Nanobody design against a RimP N-terminal domain-containing protein

The target is the ribosome maturation factor RimP N-terminal domain-containing protein of an Armatimonadota bacterium, possibly just one domain of it.

Target sequence: MKQRRRLLHQRLEELAKVAKRICPEAEISFDLNRVEEIDAWLQVIVPDGKEEEVHDALRPLSEDIHQRDNLWIGLRILERSEVKDFELAGKERGG

Starting nanobody (VHH), numbered sequentially along the chain: QVQLQESGGGLVQPGGSLRLSCAASGSLFGIVELGWYRQDPGKGRELVALILSSGVPVYAGSVKGRFTISRDNAKNTVYLEMSSLKPEDTAVYYCNAIRELTLEEEESFWGQGTQVTVSS

Folding the sequences together gives this model.
């Protein structure tokens, strides 16, 4: 149990580092709440126009982590305009 | 403690091909990534490609489909096969090695660079 959680954190850090190598402006966060078969989520917020590049670069690494370590890490790559749109919609609804 | 020596740069016409090599020597334990970055004068270094110890490659979008990174573990050498070269690929190309010290700490090593020039 401790070994799997430590390994999961290590793999999230590896993914985050690769994301930052591709896109130094990336904002990284981890969601460690297991949902269904996904062990954790890596969220990456990037400048508009960078989502596909970052996602395509990380996908083979996440697949390798799954095959090598039996860990499922979901990739949630968002553009800054998407985040602003959600924030604006929330403000209109919430007040 | 890690020495990186690049070779294979040069002048090539648009549409041409080059193969860069980077020989690694010294204390190579704990190296988890090898890669190539490139730099124009006055700008920062940008990722071109990297290869993890597992053999999984990662590419910048601008070179995907045109460049291939590979490694020969017996020779401690990483290669960048470049094809369909464009003038915008002109840069100094640097080999990079990453040592993992702890879960959250790493050490980075750089070669001296090799010039690639794609002339129109």
């Amino acid at each position: 149990m401790k070994q799997r959680r430590r390994l999961l954190h290590q793999r999230l850090e590896e993914l985050a580092k690769v994301a930052k190598r591709i896109c130094p402006e990336a904002e990284i966060s981890f969601d460690l709440n297991r949902v269904e078969e996904i062990d954790a989520w890596l969220q990456v917020i990037v400048p508009d126009g960078k989502e596909e590049e970052v996602h395509d670069a990380l996908r083979p690494l996440s697949e390798d982590i799954h095959q090598r370590d039996n860990l499922w890490i979901g990739l949630r790559i968002l553009e800054r305009s998407e985040v602003k749109d959600f924030e604006l919609a929330g403000k209109e609804r919430g007040g | 403690q890690v020495q990186l020596q690049e070779s294979g740069g040069g002048l090539v016409q648009p549409g041409g091909s080059l193969r860069l090599s980077c020989a690694a020597s010294g204390s190579l334990f704990g190296i988890v990534e090898l890669g190539w970055y490139r730099q124009d004068p006055g700008k920062g270094r940008e990722l071109v490609a990297l290869i993890l110890s597992s053999g999984v490659p990662v590419y910048a979008g601008s070179v995907k489909g045109r460049f291939t990174i590979s490694r020969d573990n017996a020779k401690n050498t990483v290669y960048l096969e470049m094809s369909s070269l464009k003038p915008e690929d002109t840069a100094v190309y640097y080999c990079n090695a990453i040592r993992e010290l702890t879960l959250e700490e790493e050490e980075s090593f750089w070669g001296q660079g090799t010039q690639v020039t794609v002339s129109s």

All structures and changes in binding described here are predictions of a computational model, and none has been measured.

1. Q: The starting nanobody cannot be placed reliably on the target, so its CDR2 residue Y59 has no assignable partner. What does Y59P do? A: It is expected to reduce affinity. The placement stays uncertain, leaving no contacts to explain the result.

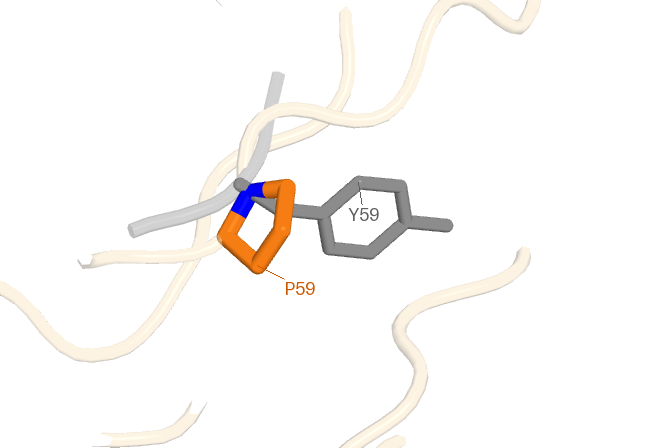
Y59P in close-up, with the old side chain gray and the new one orange; target residues, blue in these views, are too distant to appear here. Throughout, dashed lines are the polar contacts of just the one model drawn; the text counts only contacts that most of the models share.

2. Q: Binder I98, in CDR3, also lacks a dependable contact. How does I98L fare? A: The modelled interface deteriorates. Leucine moves the side chain's branch away from the backbone, but with the pose unresolved, the cause is unclear.

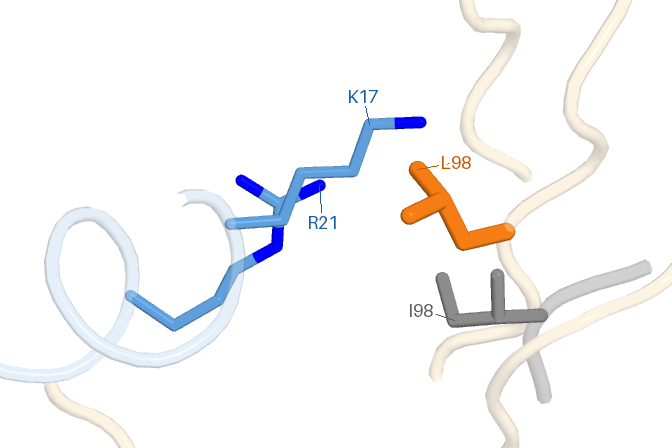
I98L, shown with target K17 and R21.

3. Q: Returning to binder Y59, still without a known partner, what follows from Y59Q? A: Reduced affinity is expected. Polar glutamine replaces the aromatic ring, and no trustworthy pose emerges.

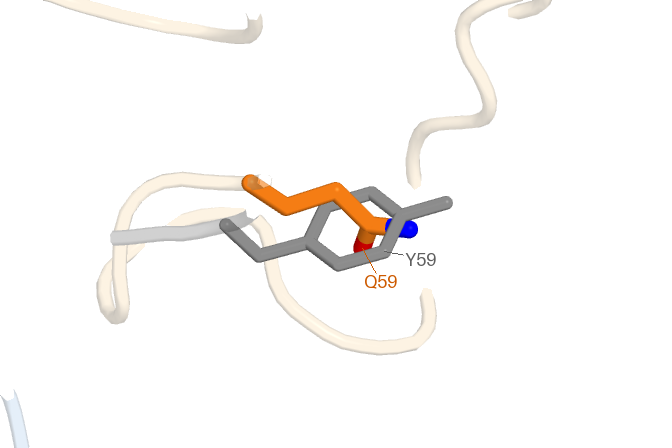
Y59Q, with no target residue near enough to draw.

4. Q: What about Y59M, which puts a flexible hydrophobic chain at the same position? A: The modelled interface deteriorates here too, and binding geometry remains undefined. Proline, glutamine and methionine all lack tyrosine's aromatic ring, which may be what matters.

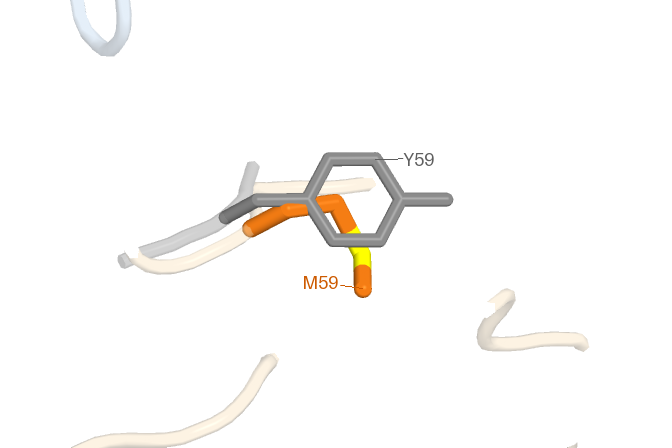
Y59M, with no target residue within drawing range.

5. Q: Binder E104, in CDR3, has no established contact. What happens when E104D shortens it while keeping its charge? A: The edit is expected to reduce affinity, for reasons the unsettled pose cannot reveal. The starting design remains the running best.

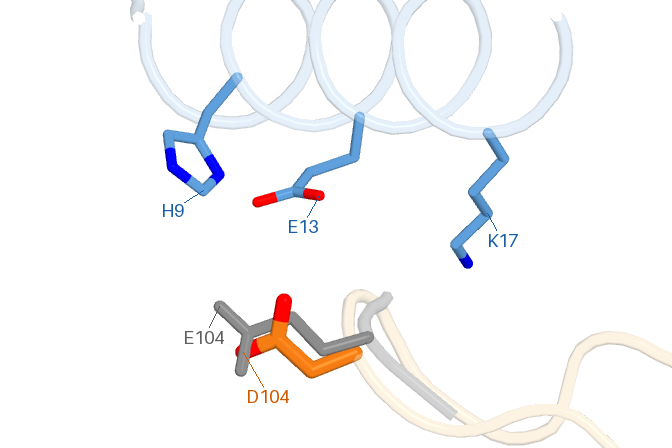
E104D, shown with target H9, E13 and K17.

6. Q: Binder E100, also in CDR3, has no defined partner either. What comes of reversing its charge with E100R? A: The modelled interface improves greatly, and this variant becomes the running best. The nanobody now has a credible pose, with R100 forming a salt bridge to target E14. The original glutamate would probably have repelled that acidic residue.

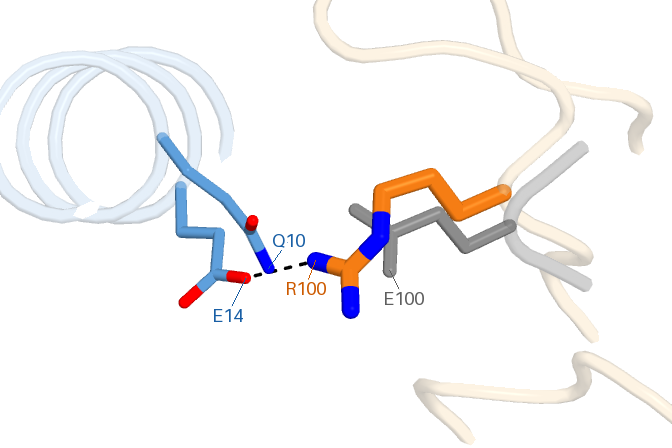
E100R, shown with target Q10 and E14.

7. Q: In the running best, CDR2 residue V58 rests against target V18, I22 and L61. What is the effect of V58P? A: A large drop in affinity is expected, and the pose becomes unreliable. Valine seems well matched to this hydrophobic patch, whereas proline constrains the backbone and may distort the segment that presents it.

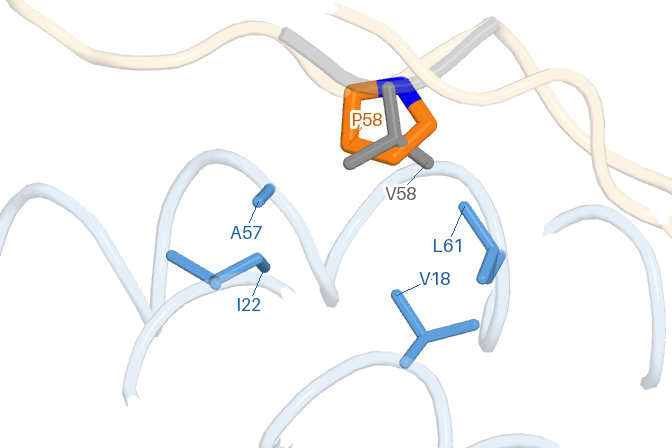
V58P superimposed on the earlier design's pose, with target V18, I22, A57 and L61.

8. Q: Binder L103, in CDR3, lies against target Q10. Does L103I change anything? A: It is expected to enhance affinity and joins E100R in the running best. I103 touches target E13 as well as Q10, and binder E104 also settles against E13. Branching nearer the backbone may seat the loop more snugly on this helix.

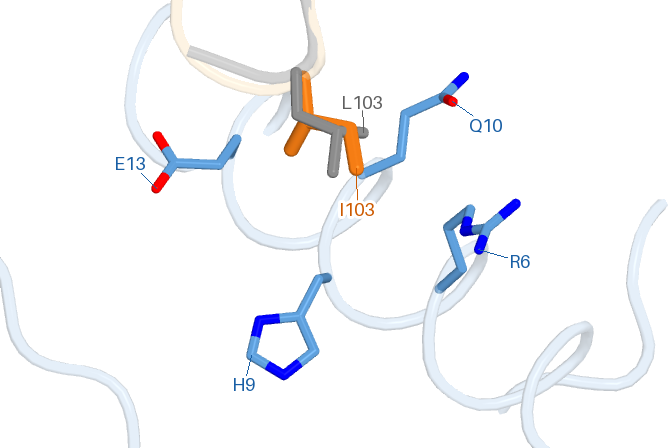
L103I, shown with target R6, H9, Q10 and E13.

9. Q: Binder L50, in CDR2, leans on target R21. How does the acidic edit L50E fare? A: The modelled interface deteriorates sharply, and no dependable pose remains. Despite the arginine's charge, this position probably needs hydrophobic packing. Glutamate may be poorly hydrated here and would add charge near binder E33, which also meets R21.

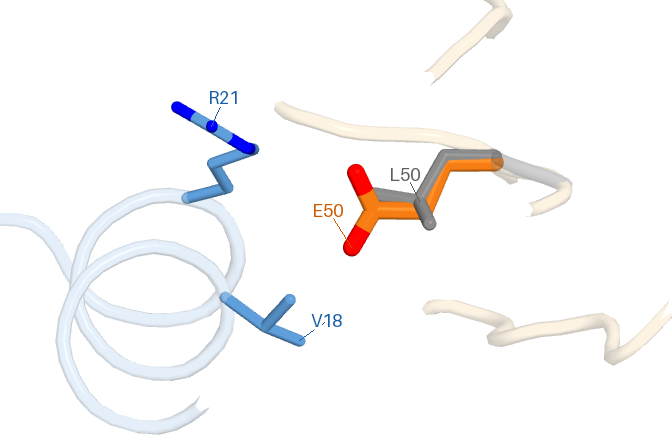
L50E superimposed on the earlier design's pose, with target V18 and R21.

10. Q: Binder I98 now sits against target R21. What does I98M do? A: It is expected to reduce affinity substantially. M98 only grazes R21, binder E33 and L50 lose their packing against it, and binder I103 leaves target Q10. New salt bridges, from binder K64 to target D56 and binder E106 to target K17, do not compensate, and binder R100 comes near the like-charged R21. Since leucine also fared worse earlier, isoleucine's particular shape may help organize this region.

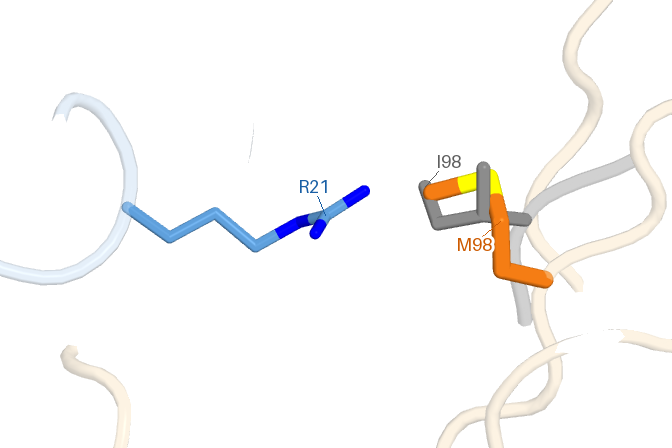
I98M, shown with target R21.

11. Q: Binder R100 pairs with target E14 but lies near the positively charged target R11. What results from R100K? A: The modelled interface deteriorates. K100 keeps the E14 salt bridge, touches target Q10 and is no longer close to R11, so the contacts do not explain the loss. Arginine's broader charged group may simply engage E14 better.

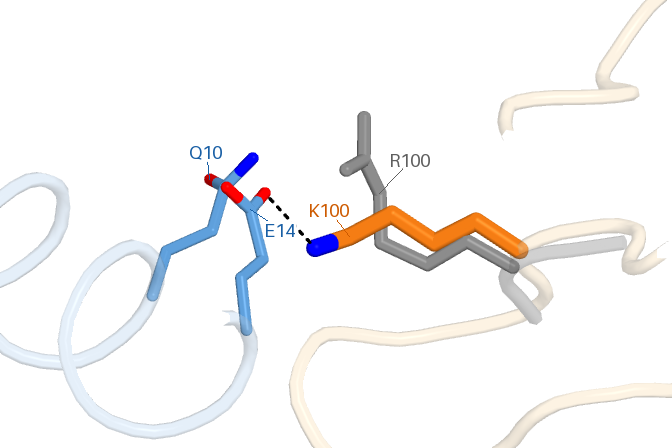
R100K, shown with target Q10 and E14.

12. Q: Binder E104 now packs against target E13, despite their shared charge, and makes a backbone hydrogen bond with target K17. How does E104D fare in this setting? A: Once more, it is expected to reduce affinity. D104 stays near E13's charge but loses both the packing and the hydrogen bond. Binder I103 takes over the bond to K17, and binder V58 reaches target A57, yet the shorter acid apparently keeps the repulsion without the offsetting fit.

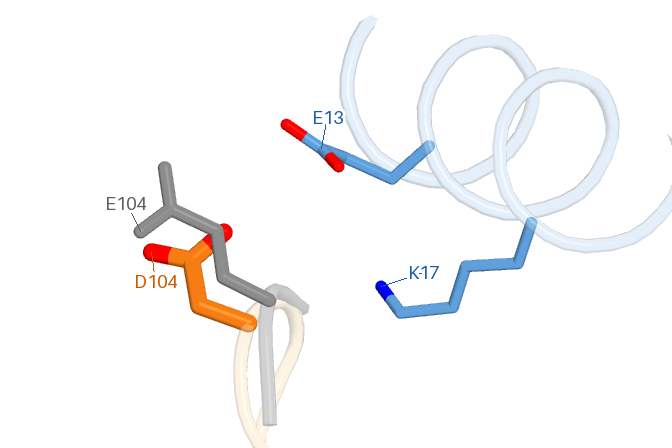
E104D, shown with target E13 and K17.

13. Q: Binder Y59 just brushes target A57. What happens when Y59F removes its hydroxyl? A: The modelled interface is essentially unchanged, and the running best keeps tyrosine. F59 makes the same marginal contact, so the hydroxyl looks dispensable. Given the earlier losses in the starting design, the ring may support the nanobody's own structure.

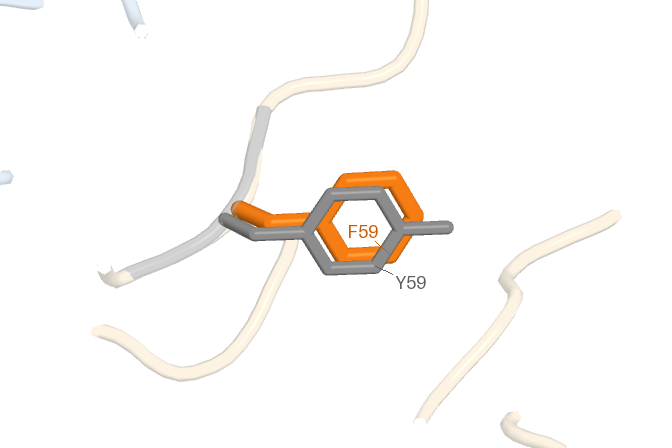
Y59F, with no target residue close enough to show.

14. Q: Binder L52, in CDR2, contacts target L61. What does L52M bring? A: Enhanced affinity is expected, and the edit is carried into the running best. M52 keeps L61 and also reaches target V18. Its longer, unbranched chain probably covers more of the hydrophobic patch that binder V58 occupies.

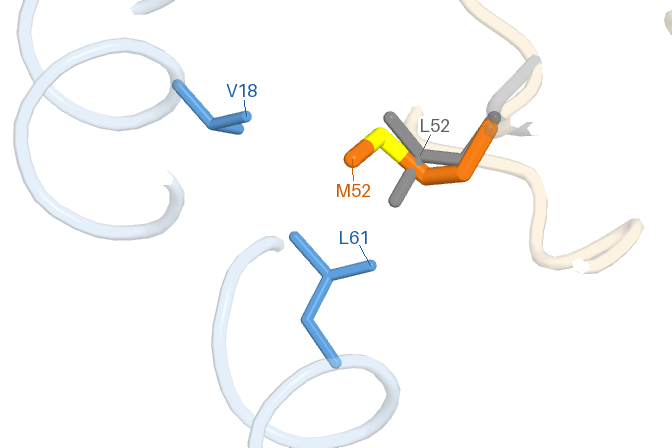
L52M, shown with target V18 and L61.

15. Q: Binder R100 still bridges to target E14 beside target R11. What if R100L removes the charge? A: The modelled interface deteriorates. L100 loses the salt bridge and only skims target Q10 and K17, while the backbone hydrogen bond with K17 passes from binder E104 to I103. Pairing with E14 appears to be worth more than relief from R11.

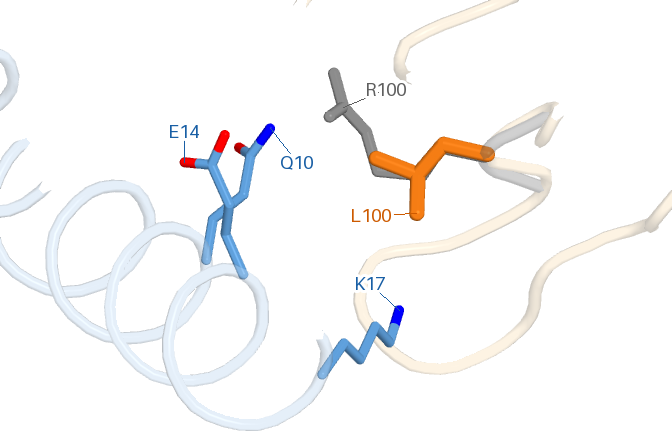
R100L, shown with target Q10, E14 and K17.

16. Q: Binder E106, in CDR3, lies against target K17 and forms a salt bridge with target R21. What follows from E106G? A: It is expected to reduce affinity severely, and the nanobody's placement becomes uncertain. Glycine offers neither charge nor side-chain packing and may loosen the loop; this variant cannot separate those effects.

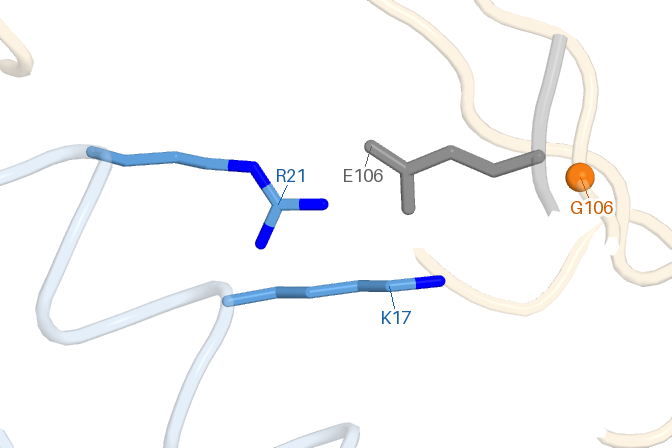
E106G, shown with target K17 and R21.

17. Q: Binder E33, in CDR1, both packs against target R21 and forms a salt bridge with it. What is the result of E33A? A: The modelled interface deteriorates markedly. A33 has no consistent partner and the pose shifts, with binder L50 leaving R21 and binder M52 leaving target V18 and L61. E33 thus seems to anchor the arrangement on which these contacts depend.

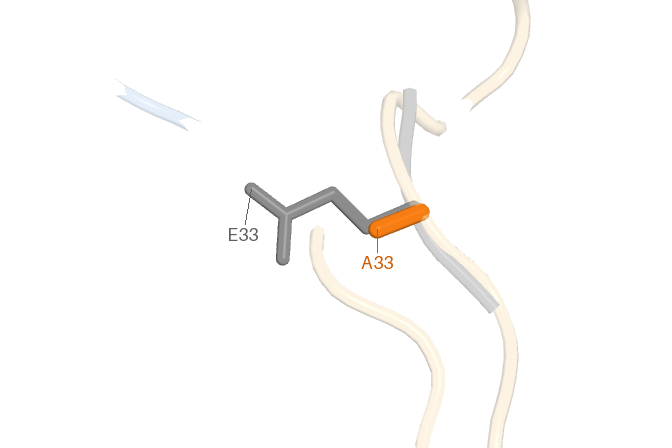
E33A with the old binder superimposed on the new pose, and no target residue near enough to draw.

18. Q: Binder S54, in CDR2, hydrogen bonds to target D64 and touches target R68. How does S54P fare? A: A large reduction in affinity is expected. P54 keeps the R68 contact but loses the bond to D64. Proline has neither a hydroxyl nor a backbone NH to donate, and it may also strain the turn.

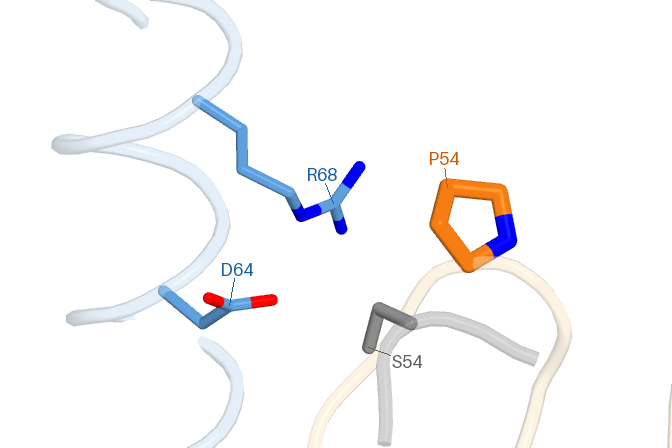
S54P, shown with target D64 and R68.

The best design overall is variant 14, carrying L52M+E100R+L103I. Its interface is predicted with confidence, and it is expected to have much higher affinity than the start.

Final sequence: QVQLQESGGGLVQPGGSLRLSCAASGSLFGIVELGWYRQDPGKGRELVALIMSSGVPVYAGSVKGRFTISRDNAKNTVYLEMSSLKPEDTAVYYCNAIRRLTIEEEESFWGQGTQVTVSS

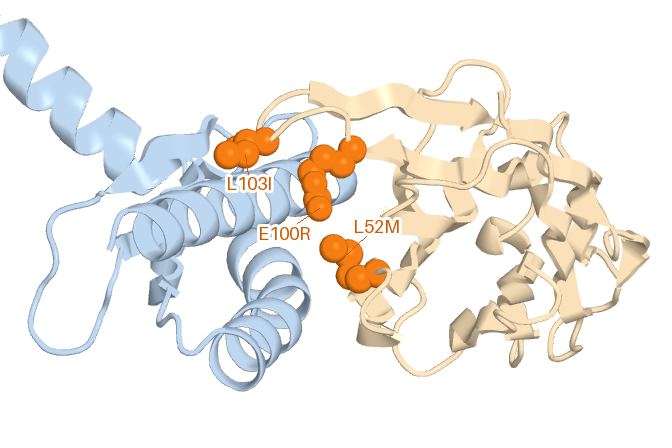
The whole final complex, with the target pale blue, the binder pale orange and the side chains that differ from the start as orange spheres.

On this helical surface, the predictions favor surrounding target R21 with both charge and packing: binder E33 and E106 supply salt bridges, while L50, I98 and framework L47 press against it. The target's hydrophobic V18, I22 and L61 suit nonpolar CDR2 side chains, particularly methionine at 52 and valine at 58. Nearby, binder V56 covers target P60, L61 and D64, and framework G61 makes a backbone hydrogen bond with target E53, though neither position was varied.

The predictions also favor arginine at binder position 100 for target E14, isoleucine at 103 against target R6, H9, Q10 and E13, glutamate at 104 beside target E13 and K17, and a hydrogen bond donor such as serine at 54 for target D64. Either tyrosine or phenylalanine serves at 59. They argue against acids at binder positions 50 and 100, proline at 54, 58 or 59, trimming the glutamates at 33, 104 or 106, and replacing I98 with leucine or methionine.